The starting design is a 65-residue, three-helix minibinder modelled against a bacterial S23 ribosomal protein.

Target sequence: MKIEKFEDIIAWQKAKELTLLSYRNFSCIKDYSFKDQINRASVSVMNNIAEGYERMGDKEFKKFLYISKGSCGEVRSMLYLALELKYIDKKRV

Starting binder sequence: MSEALKFAISQLSLDVELFSAIIEDERFKKLVENGDPDLKKAFEDDIEAQKKLIEKIKKKAEENQ

The two are predicted to dock like this:
Amino acid sequence: MKIEKFEDIIAWQKAKELTLLSYRNFSCIKDYSFKDQINRASVSVMNNIAEGYERMGDKEFKKFLYISKGSCGEVRSMLYLALELKYIDKKRV
Amino acid sequence: MSEALKFAISQLSLDVELFSAIIEDERFKKLVENGDPDLKKAFEDDIEAQKKLIEKIKKKAEENQ
Repeated sequence: MKIEKFEDIIAWQKAKELTLLSYRNFSCIKDYSFKDQINRASVSVMNNIAEGYERMGDKEFKKFLYISKGSCGEVRSMLYLALELKYIDKKRV
Repeated sequence: MSEALKFAISQLSLDVELFSAIIEDERFKKLVENGDPDLKKAFEDDIEAQKKLIEKIKKKAEENQ
């Protein structure tokens, strides 16, 4: 019987914290396309970690960890953009 | 340092913590041991990319007085 739940996995807990922070960081911006995209990428990180841990096979585990890793890369890419567009410097646009 | 730059650093610091937690996870370690040696390096390389952006933001904050 499998007894480890993804809710107990430190990586999932950190991904949830990251997602919540993303929603908070960008809650006030009016560029709704940017906000929607970065928040969806953060949710994808969290959900793909959860799905990887729900799957029993190593190939599936690896697959979902790589999808989550890619979504983290998307968040990082968008943080570079936000820095150039000054979305981070204050409440805003 | 502005609150917005602190939030960006906090976001990226959580990315580092997330990937570190993945690397230290026992199921992940077994996957690496069982024949995917590039998997751990792939996550470690992303940790370095995350830290590099953190340092860039900190430097920018210092230069802008």

Helix 1 of the binder lies along the target from Ile88 to Ile10, crossing a largely nonpolar surface that includes Leu18, Leu21 and Leu79. Helix 2 meets the target's Gly52–Gly57 segment, Phe61 and Leu65, while helix 3 follows a target helix from Tyr66 to Leu83. All structures and binding outcomes here are computational estimates, and none has been measured.

## Mutant 1

In Ala21→Ile/Phe43→Ser/Asp46→Gly/Ala49→Gly, the original residues touch, respectively, target Ile10 and Ala11, Leu65 and Lys69, Lys69 by a salt bridge, and Arg76. The prediction is that this is probably a much worse binder. No reliable pose emerges. Losing an aromatic ring and a charge pair while adding two helix-loosening glycines plausibly undermines helix 3.

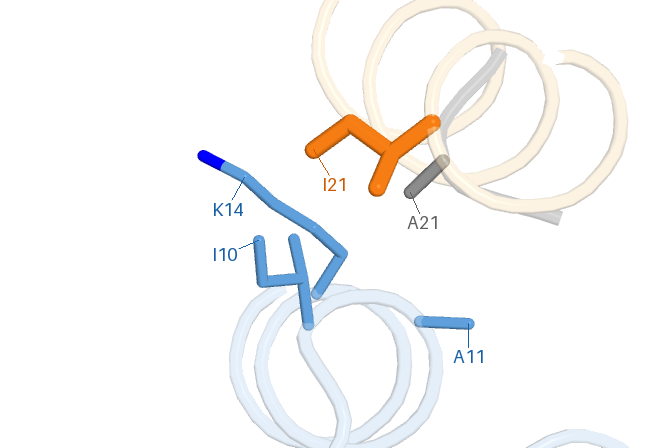
Ala21→Ile overlaid on the earlier pose, with the old side chain gray, the new one orange and target Ile10, Ala11 and Lys14 blue. In every panel, a dashed line is a polar contact in that particular model; the text follows the consensus of the predictions, so the two can differ.

## Mutant 2

Ala4→Gly/Leu5→Glu/Lys60→Tyr replaces two residues resting on target Ile88 and a lysine that grazes target Leu83. In silico, affinity improves, and this mutant becomes the running best. Gly4 makes only faint contact and Glu5 still leans on Ile88. Tyr60 packs against Leu83 and hydrogen-bonds to target Asp89, so its ring and hydroxyl may suit this mixed surface.

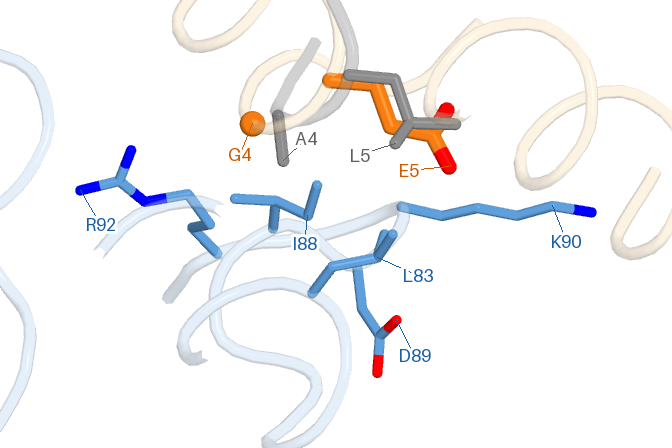
Ala4→Gly/Leu5→Glu near target Leu83, Ile88 and Asp89.

## Mutant 3

Gly4→Ala/Asp15→Asn/Tyr60→Lys reverses two of those swaps, including the tyrosine on target Leu83 and Asp89, and alters an aspartate touching target Leu18. In the model, this may render the binder less potent than the running best. Asn15 meets target Cys72, Lys60 finds no lasting partner, and binder Glu5 and Ala8 leave target Ile88. This fits a useful role for Tyr60 without isolating it.

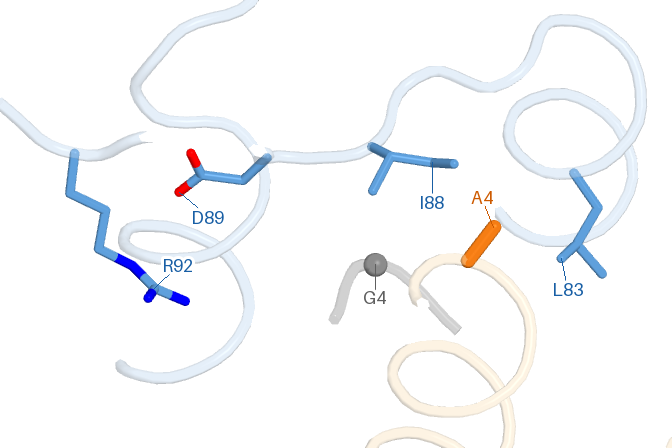
Gly4→Ala near target Leu83, Ile88 and Asp89.

## Mutant 4

In Phe19→Lys/Arg27→Gln/Phe43→Met, both phenylalanines touch target Lys69, while Arg27 lies on target Phe61 and hydrogen-bonds to the backbone of target Arg55, Met56 and Gly57. This mutant is predicted to be a far poorer binder. It cannot be placed with confidence. Glutamine probably cannot span those backbone groups, and Lys19 would bring like charge toward Lys69.

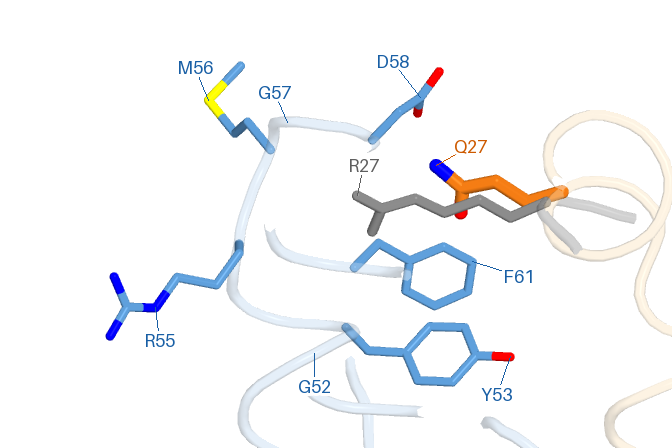
Arg27→Gln overlaid on the earlier pose beside target Arg55, Met56, Gly57 and Phe61.

## Mutant 5

Leu14→Asn/Glu17→Asp/Ala49→Trp changes a leucine on target Glu17 and Leu18, a glutamate paired with target Lys14, and an alanine on target Arg76. Computed affinity declines steeply relative to the running best. Asn14 keeps only Leu18, Asp17 touches Lys14 without a salt bridge, and Trp49 has no stable contact. The shorter acid probably lacks reach, and tryptophan may not fit.

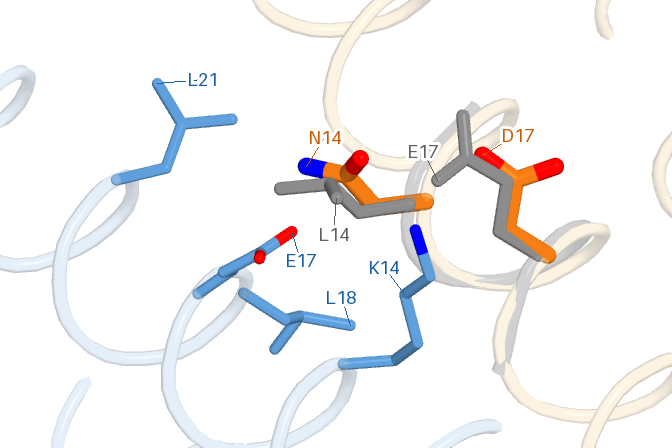
Leu14→Asn/Glu17→Asp facing target Lys14, Glu17, Leu18 and Leu21.

## Mutant 6

Leu12→Gly/Phe28→Ala/Leu39→Lys/Ala49→Asn replaces residues that pack against target Leu79, Leu65, Tyr66 and Arg76, respectively. These swaps may leave the binder far less potent, according to the prediction. The pose changes, and none of the new residues holds a contact, probably because nonpolar packing is stripped from all three helices at once.

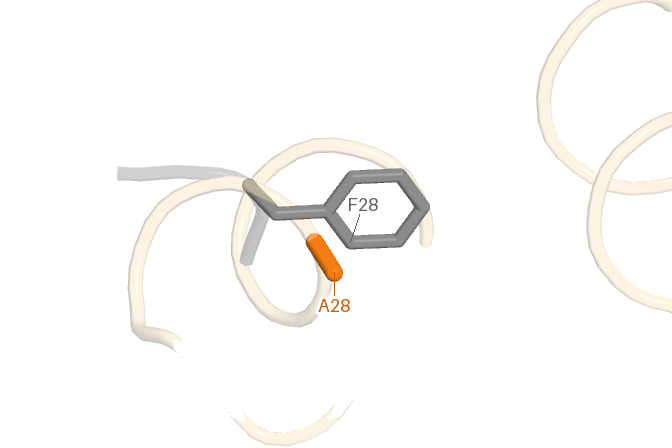
Phe28→Ala, with the old binder overlaid on the new pose and no target residue close enough to draw.

## Mutant 7

Phe7→Leu/Leu12→Arg/Phe28→Lys alters residues resting on target Asn25, Leu79 and Leu65, respectively. The model marks this as probably a much weaker binder. No dependable pose is found. Placing two positive charges against target leucines, where burial would be costly, is a likely cause.

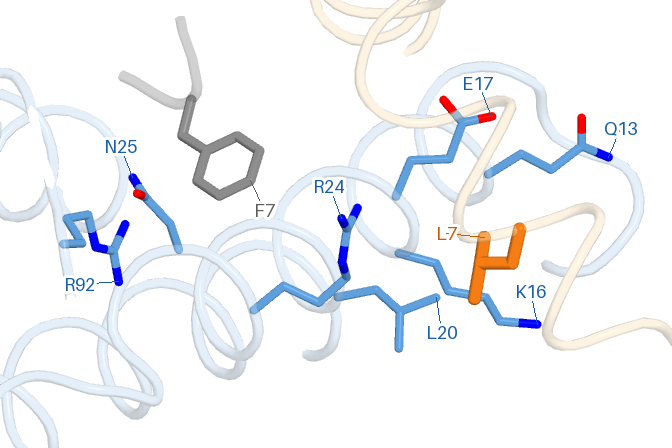
Phe7→Leu overlaid on the earlier pose near target Arg24 and Asn25.

## Mutant 8

In Gln11→His/Arg27→Phe/Asp36→Ser/Asp38→Glu, Gln11 hydrogen-bonds to target Asn25, Arg27 grips the target's loop backbone, Asp36 pairs with target Lys62, and Asp38 brushes target Tyr66. In silico, affinity falls far below that of the running best. The model settles on no trustworthy pose. A phenyl ring cannot donate arginine's hydrogen bonds, nor can serine form a salt bridge, and both losses may contribute.

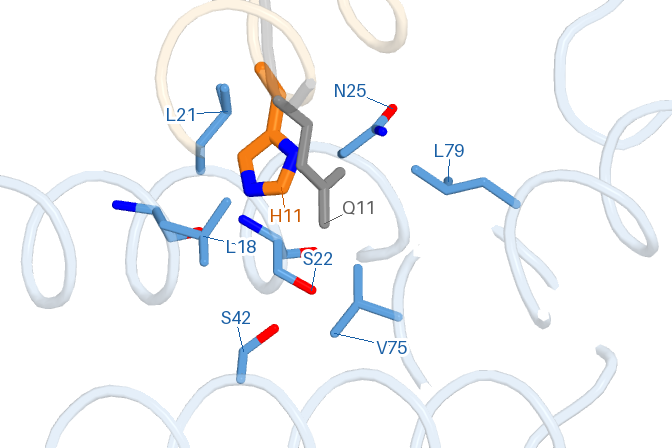
Gln11→His overlaid on the earlier pose near target Leu21, Ser22 and Asn25.

## Mutant 9

In Ala8→Ser/Ser10→Arg/Leu39→Met/Gln50→Asn, Ala8 rests on target Ile88 and Leu39 on target Tyr66, while Ser10 and Gln50 only skim target Leu21 and Arg76. The swaps are predicted to render the binder more potent, and all four enter the running best. Ser8 adds a hydrogen bond to target Asn25. Arg10 packs on Leu21 and forms a salt bridge with target Glu17, despite the like charge of target Lys14 nearby. Flexible Met39 spreads across target Lys62, Leu65 and Tyr66, while Asn50 remains peripheral. Adding contacts while keeping the old ones probably explains the gain.

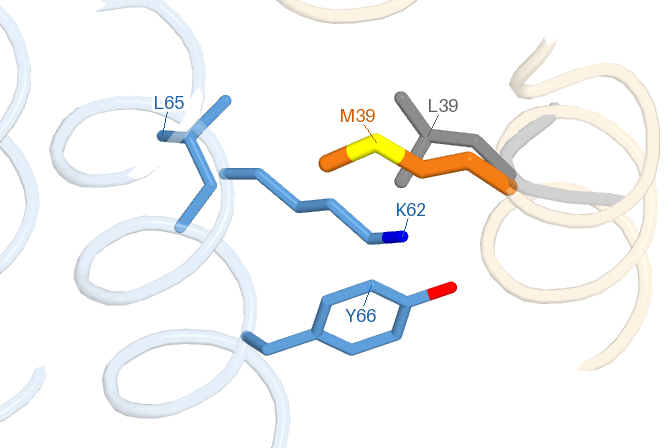
Leu39→Met against target Lys62, Leu65 and Tyr66.

## Mutant 10

In Ser2→Lys/Glu17→Ala/Lys56→Phe, Ser2 hydrogen-bonds to the backbone of target Ile88, Glu17 pairs with target Lys14, and Lys56 lies on target Tyr80 and Leu83. The result is expected to be a much worse binder. The hydrogen bond and salt bridge vanish, Phe56 keeps only Tyr80, and binder Glu5 and Ser8 lose their bonds to target Ile88 and Asn25. Helix 1 appears to lose polar anchoring at two separate sites.

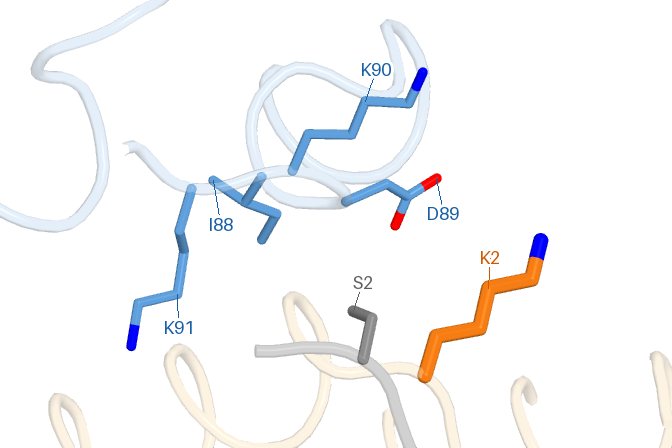
Ser2→Lys beside target Ile88, Asp89, Lys90 and Lys91.

## Mutant 11

In Gly4→Val/Gln11→Trp/Arg27→Leu/Phe28→Ile, Gly4 grazes the target, Gln11 touches target Leu21, Ser22 and Asn25, Arg27 holds the loop backbone, and Phe28 covers target Leu65. Modelled affinity declines relative to the running best. The pose shifts: Val4 reaches target Ala82 and Leu83, Trp11 target Leu18, Leu21, Cys72 and Val75, Leu27 target Ile3, and Ile28 target Phe61. This new packing apparently fails to repay the lost hydrogen bonds.

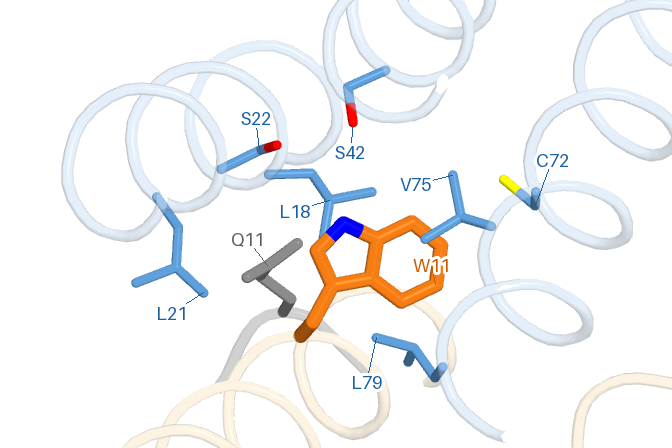
Gln11→Trp among target Leu18, Leu21, Cys72 and Val75.

## Mutant 12

In Glu5→Gln/Leu18→Ile/Arg27→Ser/Phe43→Tyr, the original residues contact, respectively, target Ile88, the Ala11/Ala15/Ile49 patch, the loop backbone, and Leu65 with Lys69. By computation, this may make the binder far less potent. Gln5 hydrogen-bonds to target Asp89 and Tyr43 to the Leu65 backbone, but Ile18 moves off Ala11 and Ile49, and Ser27 has no persistent contact. Two new bonds probably cannot replace the arginine's network.

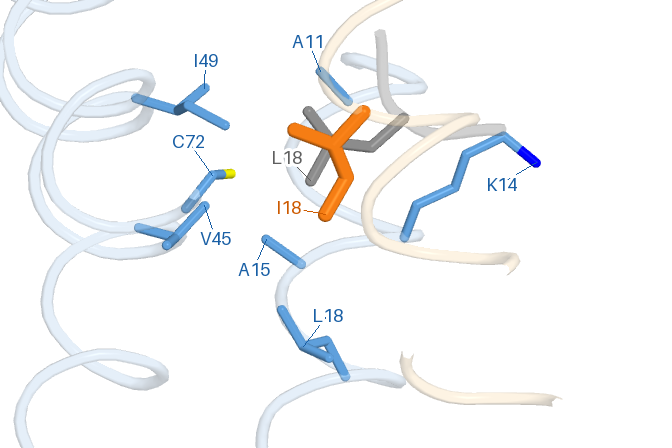
Leu18→Ile near target Ala11, Lys14, Ala15, Ile49 and Cys72.

## Mutant 13

Leu12→Phe/Leu18→Phe/Ala42→Ile enlarges residues that touch target Arg76 and Leu79, sit on target Ala11, Ala15 and Ile49, and skim target Tyr66 and Lys69. This is probably a far weaker binder, the model indicates. Phe18 adds target Val45 and Cys72, and Ile42 packs more closely, yet Phe12 loses Arg76, and binder Ser2 and Glu5 release target Ile88. The added bulk may keep helix 1 from seating along its length.

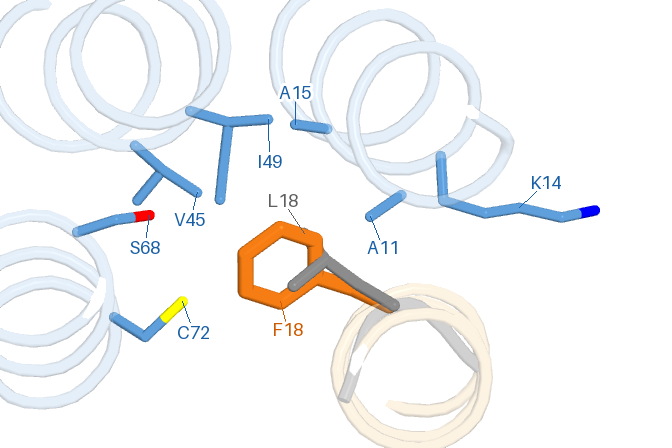
Leu18→Phe among target Ala11, Ala15, Val45, Ile49 and Cys72.

## Mutant 14

Ser2→Tyr/Ser8→Val/Leu12→Met replaces serines hydrogen-bonded to target Ile88 and Asn25 and the leucine on target Arg76 and Leu79. In silico, affinity drops below that of the running best. Tyr2 lies along target Asp89 to Lys91, Val8 touches Leu79 and Ile88, and Met12 keeps the leucine's partners. Both serine bonds are gone, however, and binder Phe7 and Gln11 leave target Leu21, which may outweigh the new packing.

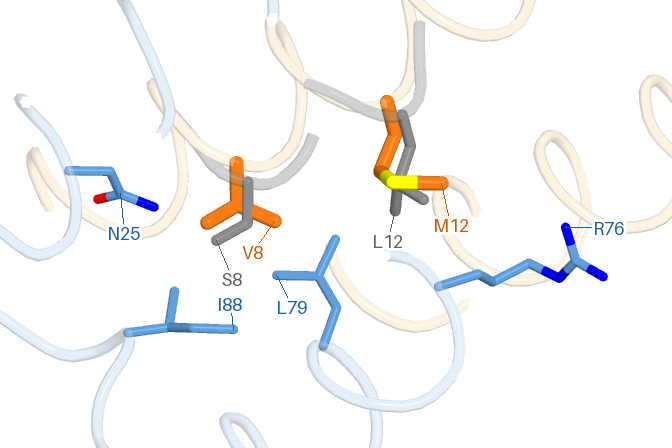
Ser8→Val/Leu12→Met near target Asn25, Arg76, Leu79 and Ile88.

## Mutant 15

In Gln11→Met/Asp15→Gly/Ala42→Ser, Gln11 touches target Leu21 and Ser22 and bonds to target Asn25, Asp15 lies on target Leu18 and Cys72, and Ala42 brushes target Tyr66 and Lys69. These swaps may render the binder more potent, as modelled, and the mutant becomes the running best. Met11 gives up the hydrogen bond but packs against all three former partners and target Leu79. Gly15 makes little contact, and Ser42 hydrogen-bonds to Lys69. Methionine and the removal of a charge plausibly suit this leucine-rich surface, though no swap is tested alone.

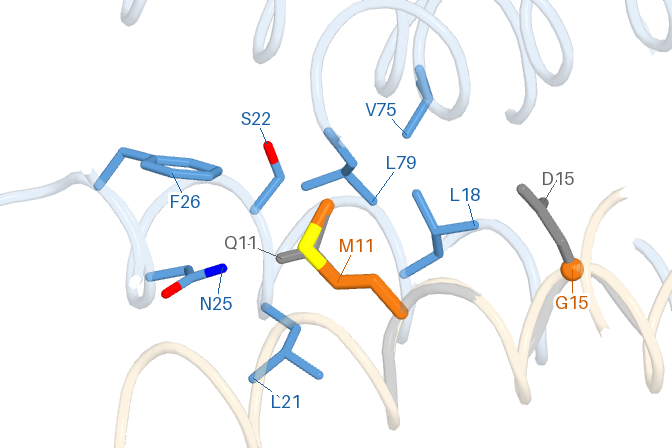
Gln11→Met/Asp15→Gly facing target Leu18, Leu21, Ser22, Asn25 and Leu79.

## Mutant 16

In Ser2→Ala/Phe7→Gln/Arg27→Lys/Tyr60→Ser, Ser2 bonds to target Ile88, Phe7 covers target Leu21, Arg24 and Asn25, Arg27 holds the loop backbone, and Tyr60 bonds to target Lys86 and Asp89. The mutant is predicted to be a worse binder. All those hydrogen bonds disappear, Gln7 keeps only Asn25, and binder Asp25 loses target Tyr53. Lys27 makes no sustained contact, suggesting that this site needs arginine's several donors rather than charge alone.

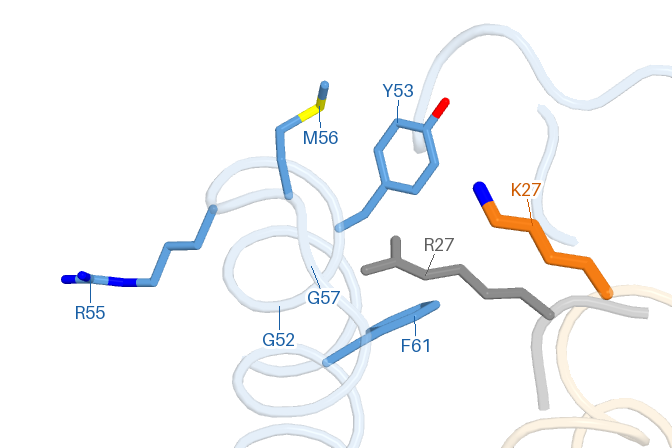
Arg27→Lys beside target Tyr53, Arg55, Met56, Gly57 and Phe61.

## Mutant 17

Ala21→Leu/Arg27→Gln/Lys52→Glu changes the alanine on target Ile10 and Ala11, the loop-binding arginine, and a lysine with no regular target contact. Computed affinity falls sharply relative to the running best. The binder shifts, Leu21 keeps only Ile10, Gln27 just reaches target Ile3, and Glu52 stays unengaged. Loss of the arginine's bonds, perhaps with crowding at position 21, is the likely reason.

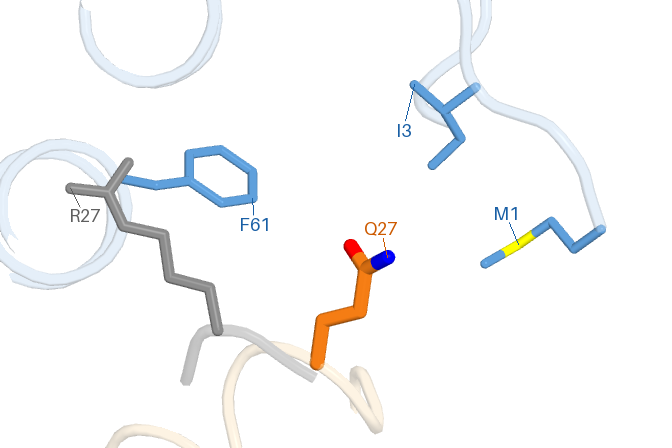
Arg27→Gln near target Met1, Ile3 and Phe61, with the old binder overlaid on the new pose.

## Mutant 18

In Phe28→Leu/Asp36→Ser/Phe43→Arg, both phenylalanines touch target Leu65, Phe43 also covers target Tyr66 and Lys69, and Asp36 pairs with target Lys62. The swaps are expected to leave the binder much less potent. Leu28 packs on Lys62, Leu65 and Tyr66, but Ser36 loses contact and Arg43 scarcely meets Tyr66. Removing an acid and adding a base probably suits this lysine-bearing face poorly.

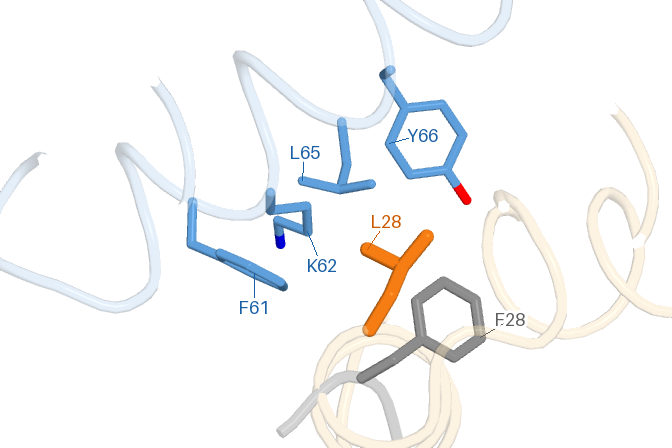
Phe28→Leu near target Phe61, Lys62, Leu65 and Tyr66.

## Mutant 19

In Leu14→Phe/Arg27→Tyr/Leu31→Ile/Leu53→Ile, Arg27 holds the loop backbone, and the leucines rest, respectively, on target Lys14, Glu17 and Leu18, on Asp58, Phe61 and Lys62, and on Leu79 and Tyr80. The prediction points to a far worse binder. Phe14 trades Lys14 for target Leu21, Ile53 trades Leu79 for target Arg76, and Ile31 keeps its partners. Tyr27 packs on target Ile3, Tyr53 and Phe61 without hydrogen bonding, and binder Ser2 and Glu5 release target Ile88. Packing again seems a poor substitute for backbone bonds.

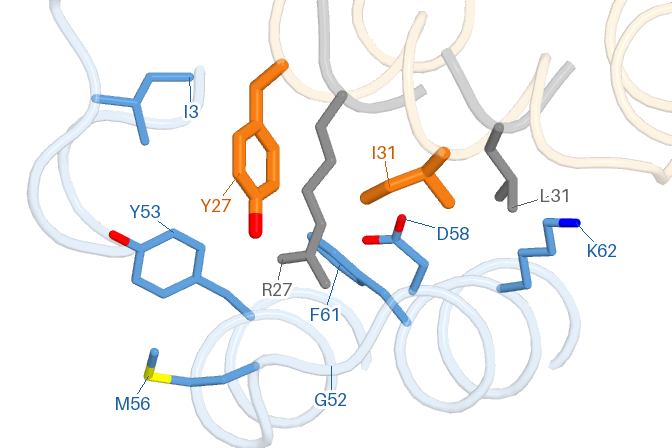
Arg27→Tyr/Leu31→Ile near target Ile3, Tyr53, Asp58, Phe61 and Lys62.

## The resulting design

The best design overall is mutant 15, which also carries the swaps of mutants 2 and 9. It is predicted to bind far better than the starting design, with a confidently modelled interface.

Final binder sequence: MSEGEKFSIRMLSLGVELFSAIIEDERFKKLVENGDPDMKKSFEDDIEANKKLIEKIKKYAEENQ

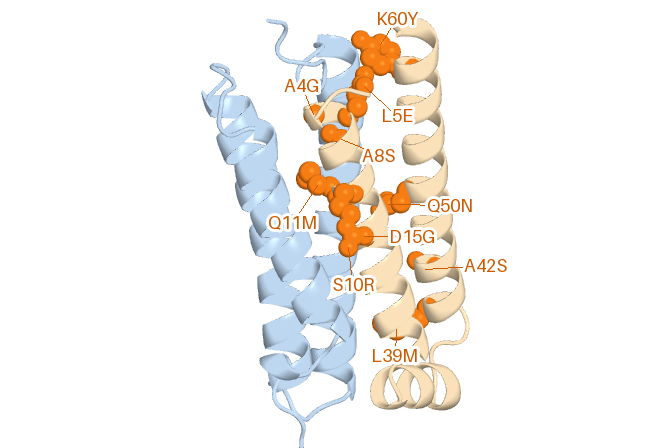
The final complex, with the target pale blue, the binder pale orange and side chains that differ from the start as orange spheres.

Because swaps always come in groups, preferences at single positions are inferences. The predictions favor a nonpolar center: binder Met11, Leu12, Leu14 and Leu18 along target Leu21, Leu79, Leu18 and Ala15, and binder Phe28, Met39 and Phe43 around target Leu65 and Tyr66. Small residues are favored at binder positions 15, 21 and 49.

They also favor polar anchors around that center. Binder Arg27 bonds to the target's Tyr53–Gly57 backbone, and every mutant replacing it fares worse. At the other end, binder Ser2, Glu5 and Tyr60 hold the target's Lys86–Asp89 loop, with Ser8 on target Asn25. Binder Glu17, Asp36 and Asp46 pair with target Lys14, Lys62 and Lys69, and binder Arg10 with target Glu17.

The predictions disfavor positive charges against the target's leucines or its Lys62–Lys69 face, extra bulk at binder positions 12, 18 and 21, and giving up the hydrogen bonds at either end of the interface for more packing.